The surface this nanobody covers on its target, a DUF1508 domain-containing protein from Cyanobacteriota, takes in one face of a helix and the neighboring strands and loops. It mixes hydrophobic and aromatic side chains with polar and acidic ones.

Target sequence: MRAPAAERYVLRENCTGSYLSLNHQTQSIEGVSSVEAAWNYHSHEGAVNHALLIGQTHGETPDVVKLA

Starting nanobody: QWQLVESGGGLVQAGGSLRLSCTASGFDIEPFIMGWYRQTAGNEREWVAFISSGGSTKYADSVKGRFTISRDNAKNTVYLQMNSLKPEDTAVYYCAAILRVVLSGKPSRTTYWGQGTPVTVSS

This is the structural model for those sequences.
Amino acid sequence: MRAPAAERYVLRENCTGSYLSLNHQTQSIEGVSSVEAAWNYHSHEGAVNHALLIGQTHGETPDVVKLA
Amino acid sequence: QWQLVESGGGLVQAGGSLRLSCTASGFDIEPFIMGWYRQTAGNEREWVAFISSGGSTKYADSVKGRFTISRDNAKNTVYLQMNSLKPEDTAVYYCAAILRVVLSGKPSRTTYWGQGTPVTVSS
Repeated sequence: MRAPAAERYVLRENCTGSYLSLNHQTQSIEGVSSVEAAWNYHSHEGAVNHALLIGQTHGETPDVVKLA
Repeated sequence: QWQLVESGGGLVQAGGSLRLSCTASGFDIEPFIMGWYRQTAGNEREWVAFISSGGSTKYADSVKGRFTISRDNAKNTVYLQMNSLKPEDTAVYYCAAILRVVLSGKPSRTTYWGQGTPVTVSS
């Protein structure tokens, strides 16, 4: 059903609308303004679980957004 | 539910080698700093090694040249190759996943721990 390239998920901070990405220099999950810069997840379950861990760490759980 | 599960511990003679594995389920390790710690009875956990998401490594002085940390993100697993083992390496070894988050200028950090795998090095 879904092609690997079409099955992509990103996380989005609810209050700002910023997408989340990994900054390799700081080794931190940080906000970015463009969906093209966002960290891509391979599965819905993986995205949801990482969003929950981020929420536990930071106090607010990001939204999981499926890309077309 | 997520978890980290260590394996590969056991009894080995001094000078020997062991390879520890730590496999994550319920989350992908790729964006995490992964590490190994160890603990002896009555003491705090001691850092052993870290590996960044990009593969850069750091080691405690006591293990440099003898231990190698590596990761295989496709298998969701991190390894600790332990060579030239000494009796003082005897400990319970713990896998750690370290998540750092900086959003809206607010830094947050937590460490997720495995259950531990015991290693005994006999003389």

Every structure and outcome here is computed, and no binding has been measured. Numbering is sequential along each chain. All mutations lie in the nanobody's binding loops, CDR1 to CDR3, and each design is compared with the baseline, the best design so far.

## Design 1

What happens with methionine in place of Pro31 in CDR1, plus isoleucine in place of Leu99 and leucines in place of Arg109 and Thr110 in CDR3?

Prediction: The design ranks worse. The nanobody shifts: residue 31 leaves target Trp39 and His50, while residue 99 moves from the target helix to the strand around Ser28.

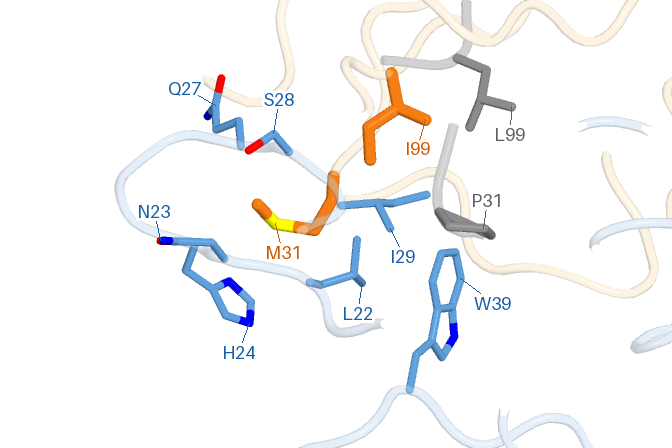
Isoleucine in place of Leu99 and methionine in place of Pro31 (old side chains gray, new orange), with target His24, Gln27 and Ser28 in blue. Dashes in these pictures mark polar contacts in a single prediction; some don't hold up in repeat predictions, and the text doesn't count them.

## Design 2

How about arginine in place of Pro31, threonine in place of Ile33, glycine in place of Leu99 and phenylalanine in place of Leu103?

Prediction: It scores far below the baseline. No reliable binding position emerges, so the cause is uncertain, though glycine cannot reproduce leucine's packing against target Leu53 and Ile54.

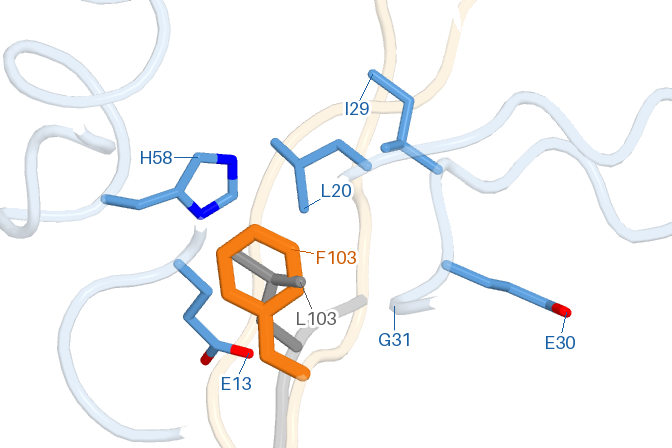
Phenylalanine in place of Leu103, with target Leu20 and His58.

## Design 3

What if CDR3 has threonine in place of Leu99 and aspartate in place of Ser108?

Prediction: This ranks far worse. Both original residues touch the target helix, the serine hydrogen bonding to its His58, but the new complex is too uncertain to interpret.

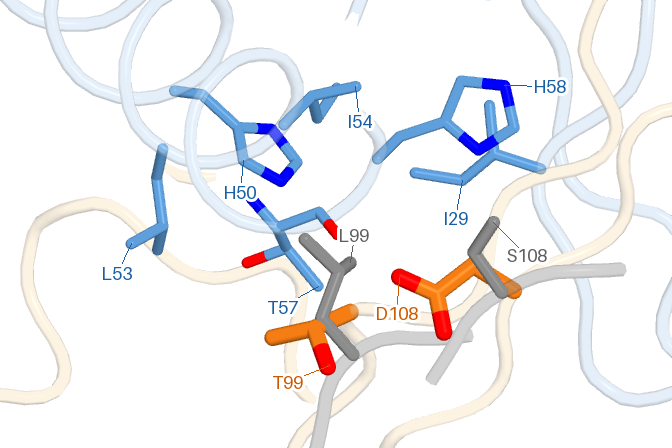
Threonine in place of Leu99 and aspartate in place of Ser108, with target Ile54 and His58.

## Design 4

What follows from glutamate in place of Pro31 and histidine in place of Tyr112?

Prediction: The pair is expected to hurt greatly. Glu31 trades target Trp39 for Tyr41. His112 still touches target Leu53 but, perhaps being too short, loses tyrosine's hydrogen bonds to that residue's backbone and to target Thr57.

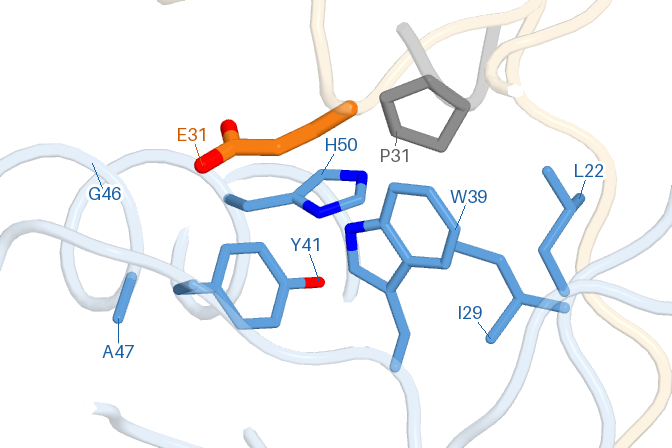
Glutamate in place of Pro31, with target Trp39 and Tyr41.

## Design 5

How about leucine in place of Pro31 and serine in place of Thr110?

Prediction: The design ranks better and becomes the baseline. Leu31 keeps target Trp39 and His50 and adds Tyr41, plausibly a good hydrophobic fit for this aromatic patch. Ser110 gains a hydrogen bond to target Thr57, so either mutation could be responsible.

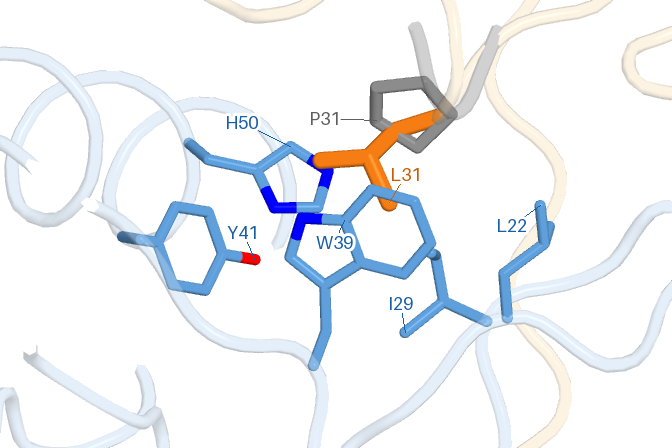
Leucine in place of Pro31, with target Trp39, Tyr41 and His50.

## Design 6

What about histidine in place of the nanobody's Glu30, glycine in place of Ser108, lysine in place of Arg109 and isoleucine in place of Ser110?

Prediction: It is far inferior by the score. The nanobody cannot be placed reliably, possibly because the serine hydroxyls that bond to target His58 and Thr57 are gone.

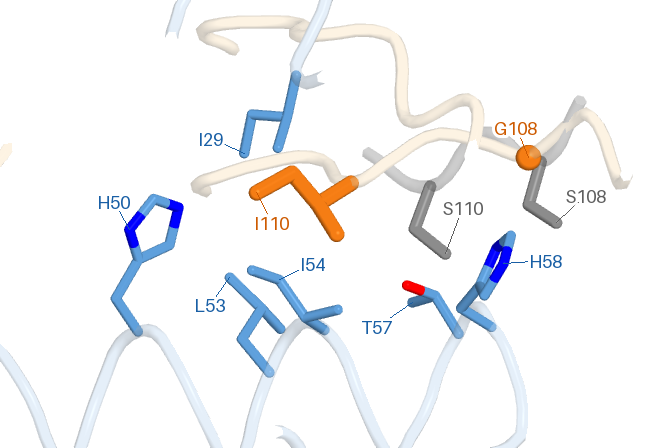
Isoleucine in place of Ser110 and glycine in place of Ser108, with target Thr57 and His58.

## Design 7

What if CDR3 has threonine in place of Arg100 and arginine in place of Val102?

Prediction: It ranks about level, and the baseline stays. Both positions keep their backbone hydrogen bonds with target Ile29, which may explain the tolerance. Arg102 adds contact with target Ser28 and Glu30, while nanobody Ser108 loses target His58.

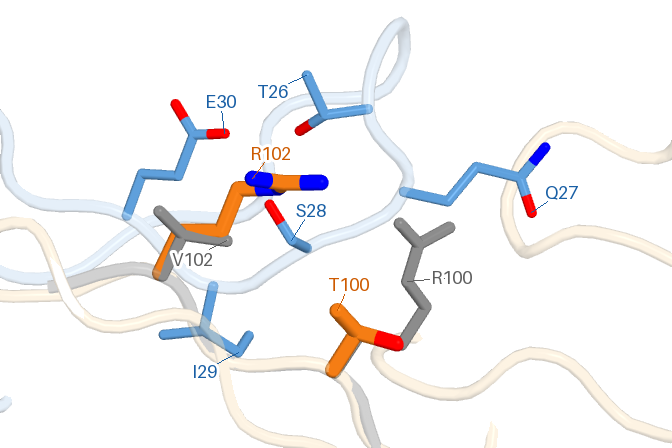
Arginine in place of Val102 and threonine in place of Arg100, with target Ser28 and Ile29.

## Design 8

How do valine in place of Leu31 and histidine in place of Leu103 fare?

Prediction: The nanobody is predicted to bind much more weakly. The shorter Val31 misses target Tyr41. His103 hydrogen bonds to target Glu13 but gives up target Leu20 and Glu30, suggesting that lost packing outweighs the new bond.

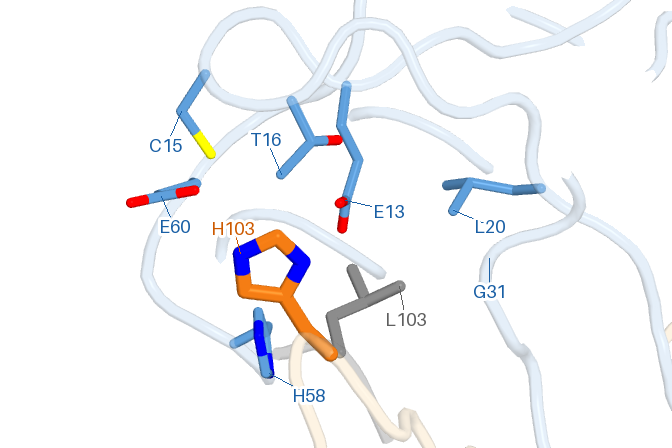
Histidine in place of Leu103, with target Glu13 and Leu20.

## Design 9

What about lysine in place of Phe27, threonines in place of Asp28 and Ser52, and isoleucine in place of Leu103?

Prediction: This scores far below the baseline. Lys27 and Thr28 gain contacts on the target helix, but Ile103 loses target Glu30, nanobody Phe32 leaves target His50, and nanobody Tyr112 drops its bond to target Thr57.

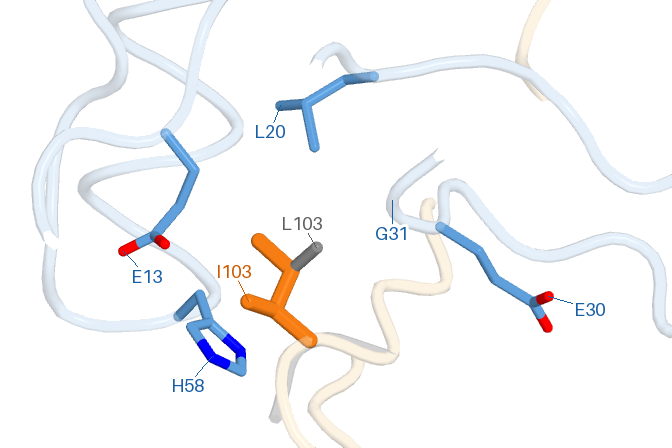
Isoleucine in place of Leu103, with target Leu20 and Glu30.

## Design 10

What comes of glutamine in place of Leu99 and asparagine in place of Arg100?

Prediction: The design ranks worse. Asn100 preserves the backbone pairing. Gln99 exchanges packing against target Leu53 for hydrogen bonds along the helix, which may not repay the cost of burying a polar group.

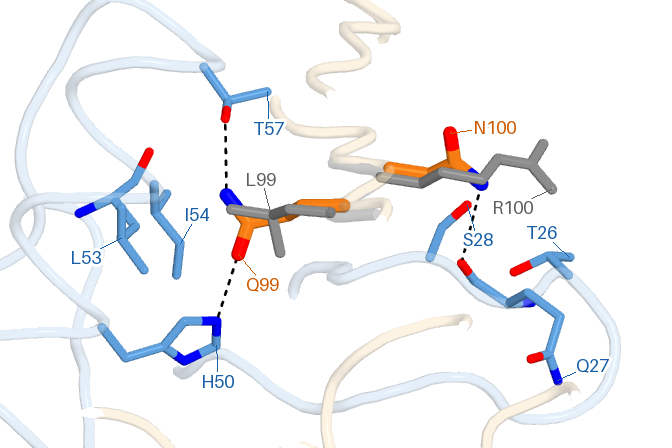
Glutamine in place of Leu99 and asparagine in place of Arg100, with target Ser28 and Leu53.

## Design 11

How about glutamines in place of Leu99 and Leu103?

Prediction: Together they are expected to hurt greatly. Both form hydrogen bonds, but Gln99 loses target Leu53 and Ile54, and Gln103 loses target Leu20 and Glu30. These spots appear to prefer hydrophobic partners.

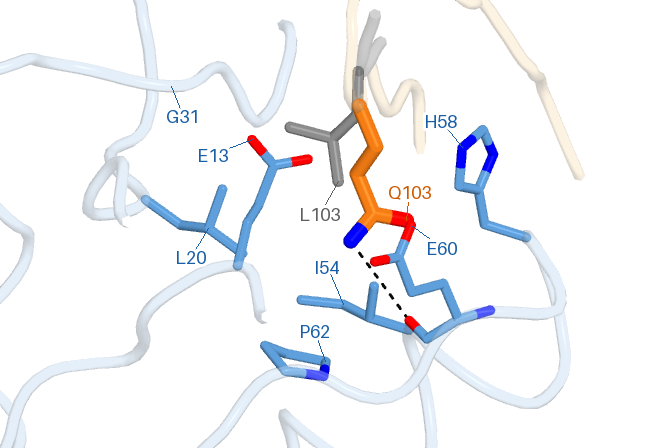
Glutamine in place of Leu103, with target Leu20 and Glu60.

## Design 12

What happens with glutamate in place of Leu31 and glutamine in place of Ser110?

Prediction: It ranks far worse. Glu31 hydrogen bonds to target Trp39, Tyr41 and His50, yet taking its charge out of water may be costly. Gln110 also lacks serine's bond to target Thr57.

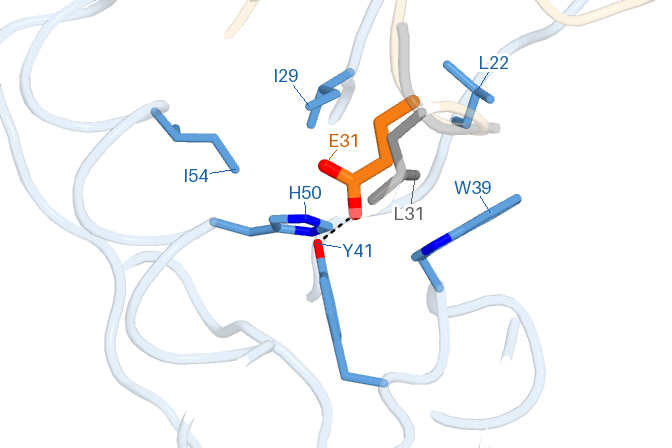
Glutamate in place of Leu31, with target Trp39, Tyr41 and His50.

## Design 13

What about aspartate in place of Ser52, asparagine in place of Arg100, isoleucine in place of Val102 and proline in place of Ser110?

Prediction: By the score, it is far inferior. Backbone pairing with target Ile29 survives, but Pro110 loses the hydrogen bond to target Thr57. Nanobody Val101 and Leu103 also part from target Thr57 and His58, respectively.

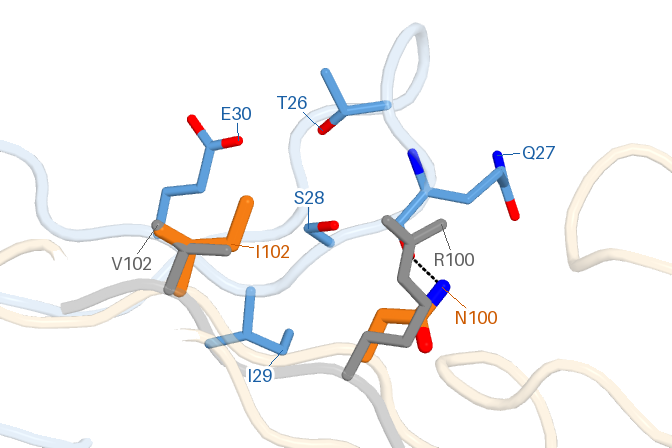
Asparagine in place of Arg100 and isoleucine in place of Val102, with target Ser28 and Ile29.

## Design 14

How do phenylalanines in place of Asp28 and Arg100 fare?

Prediction: The design scores below the baseline. Phe28 gains contact with target Gly46 and His50. Possibly offsetting this, Phe100 lacks arginine's hydrogen bond to the backbone of target Thr26, and nanobody Phe32 loses target Leu53.

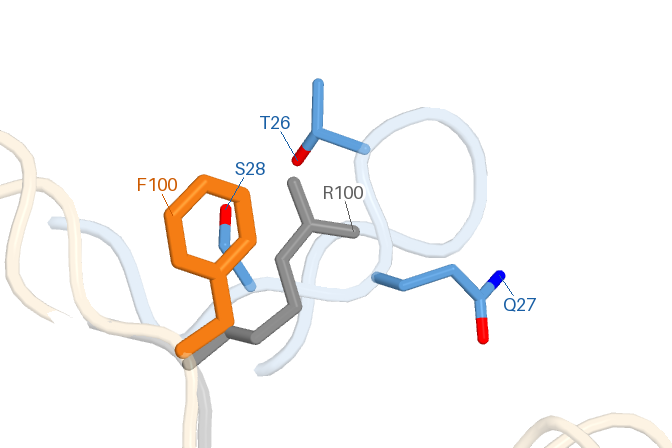
Phenylalanine in place of Arg100, with target Thr26 and Ser28.

## Design 15

What if CDR3 has arginine in place of Ser104 and lysine in place of Ser110?

Prediction: It is predicted to bind more tightly and becomes the baseline. Where serine only grazes the target, Arg104 forms salt bridges with target Glu13 and Glu60 and rests against its Cys15 and Thr16. Lys110 touches target Thr57 without serine's hydrogen bond. Charge pairing is a plausible explanation, though neither mutation is tested alone.

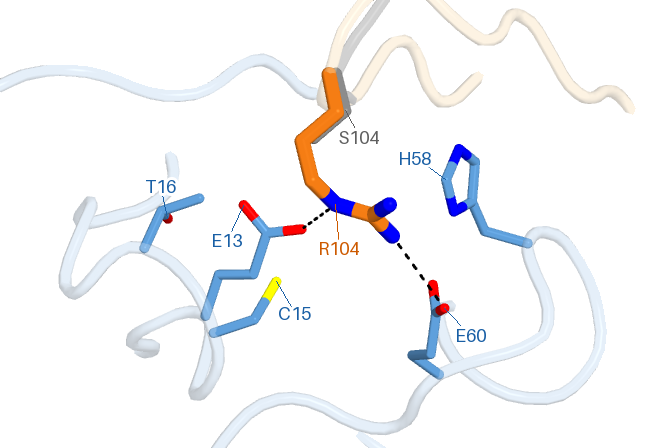
Arginine in place of Ser104, with target Glu13 and Glu60.

## Design 16

What about leucine in place of the nanobody's Glu30, asparagine in place of Ser52, threonine in place of Arg100 and arginine in place of Lys106?

Prediction: The design is superior by the score, and all four mutations carry forward. Arg106 adds hydrogen bonds to the side chain and backbone of target His58. Leu30 offers target Trp39 a hydrophobic partner, Asn52 in CDR2 makes fuller contact with target Gln27, and Thr100 keeps the backbone pairing. Their contributions cannot be separated.

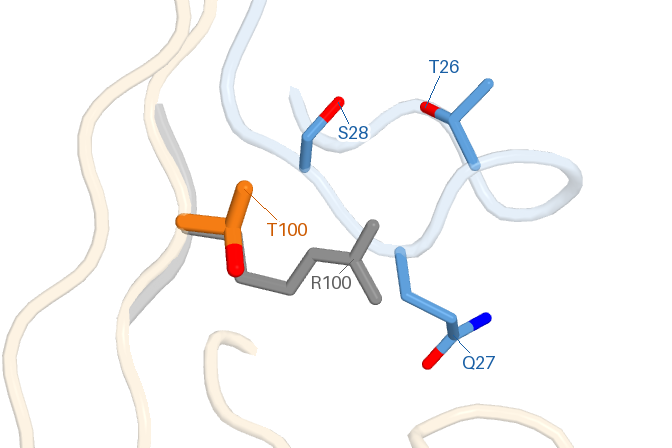
Threonine in place of Arg100, with target Gln27 and Ser28.

## Design 17

What if CDR1 has methionine in place of Phe27 and isoleucine in place of Leu31?

Prediction: It ranks far worse. Met27 touches more of the target helix, but the differently branched Ile31 misses target Tyr41, and nanobody Tyr112 loses its bond to the backbone of target Leu53.

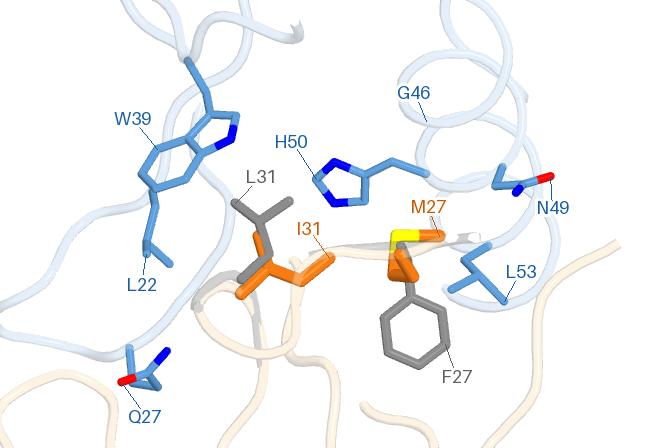
Isoleucine in place of Leu31 and methionine in place of Phe27, with target Trp39 and Leu53.

## What the predictions favor

Design 16 is the best overall and ranks far better than the start. It carries Leu30, Leu31, Asn52, Thr100, Arg104, Arg106 and Lys110.

Final nanobody: QWQLVESGGGLVQAGGSLRLSCTASGFDILLFIMGWYRQTAGNEREWVAFINSGGSTKYADSVKGRFTISRDNAKNTVYLQMNSLKPEDTAVYYCAAILTVVLRGRPSRKTYWGQGTPVTVSS

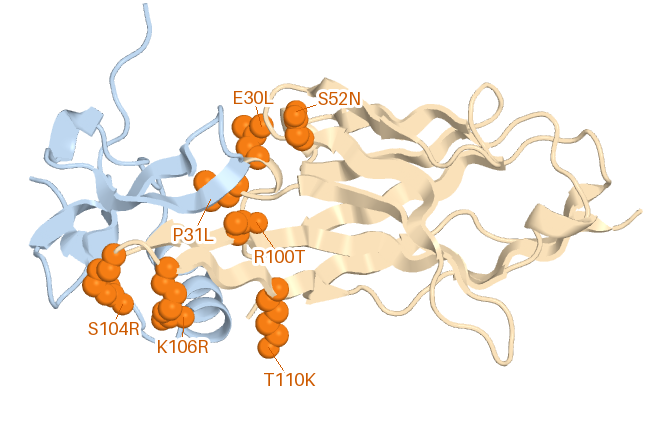
The final complex, with the target pale blue, the nanobody pale orange and side chains that differ from the start as orange spheres.

The predictions favor leucine at three nanobody positions: 31 against target Trp39, Tyr41 and His50; 99 against target Leu53 and Ile54; and 103 against target Leu20 and His58. Nanobody positions 100 and 102 pair with target Ile29 through the backbone and allow some side chain variation.

Around this core, they favor Arg104 beside target Glu13 and Glu60, Arg106 and Ser108 bonding to target His58, and Tyr112 bonding to target Leu53 and Thr57.

Because mutations come in groups, these preferences are inferences. Still, every design that replaces one of the three leucines ranks worse, even with isoleucine. The predictions argue against changing their shape or trading their hydrophobic packing for extra hydrogen bonds.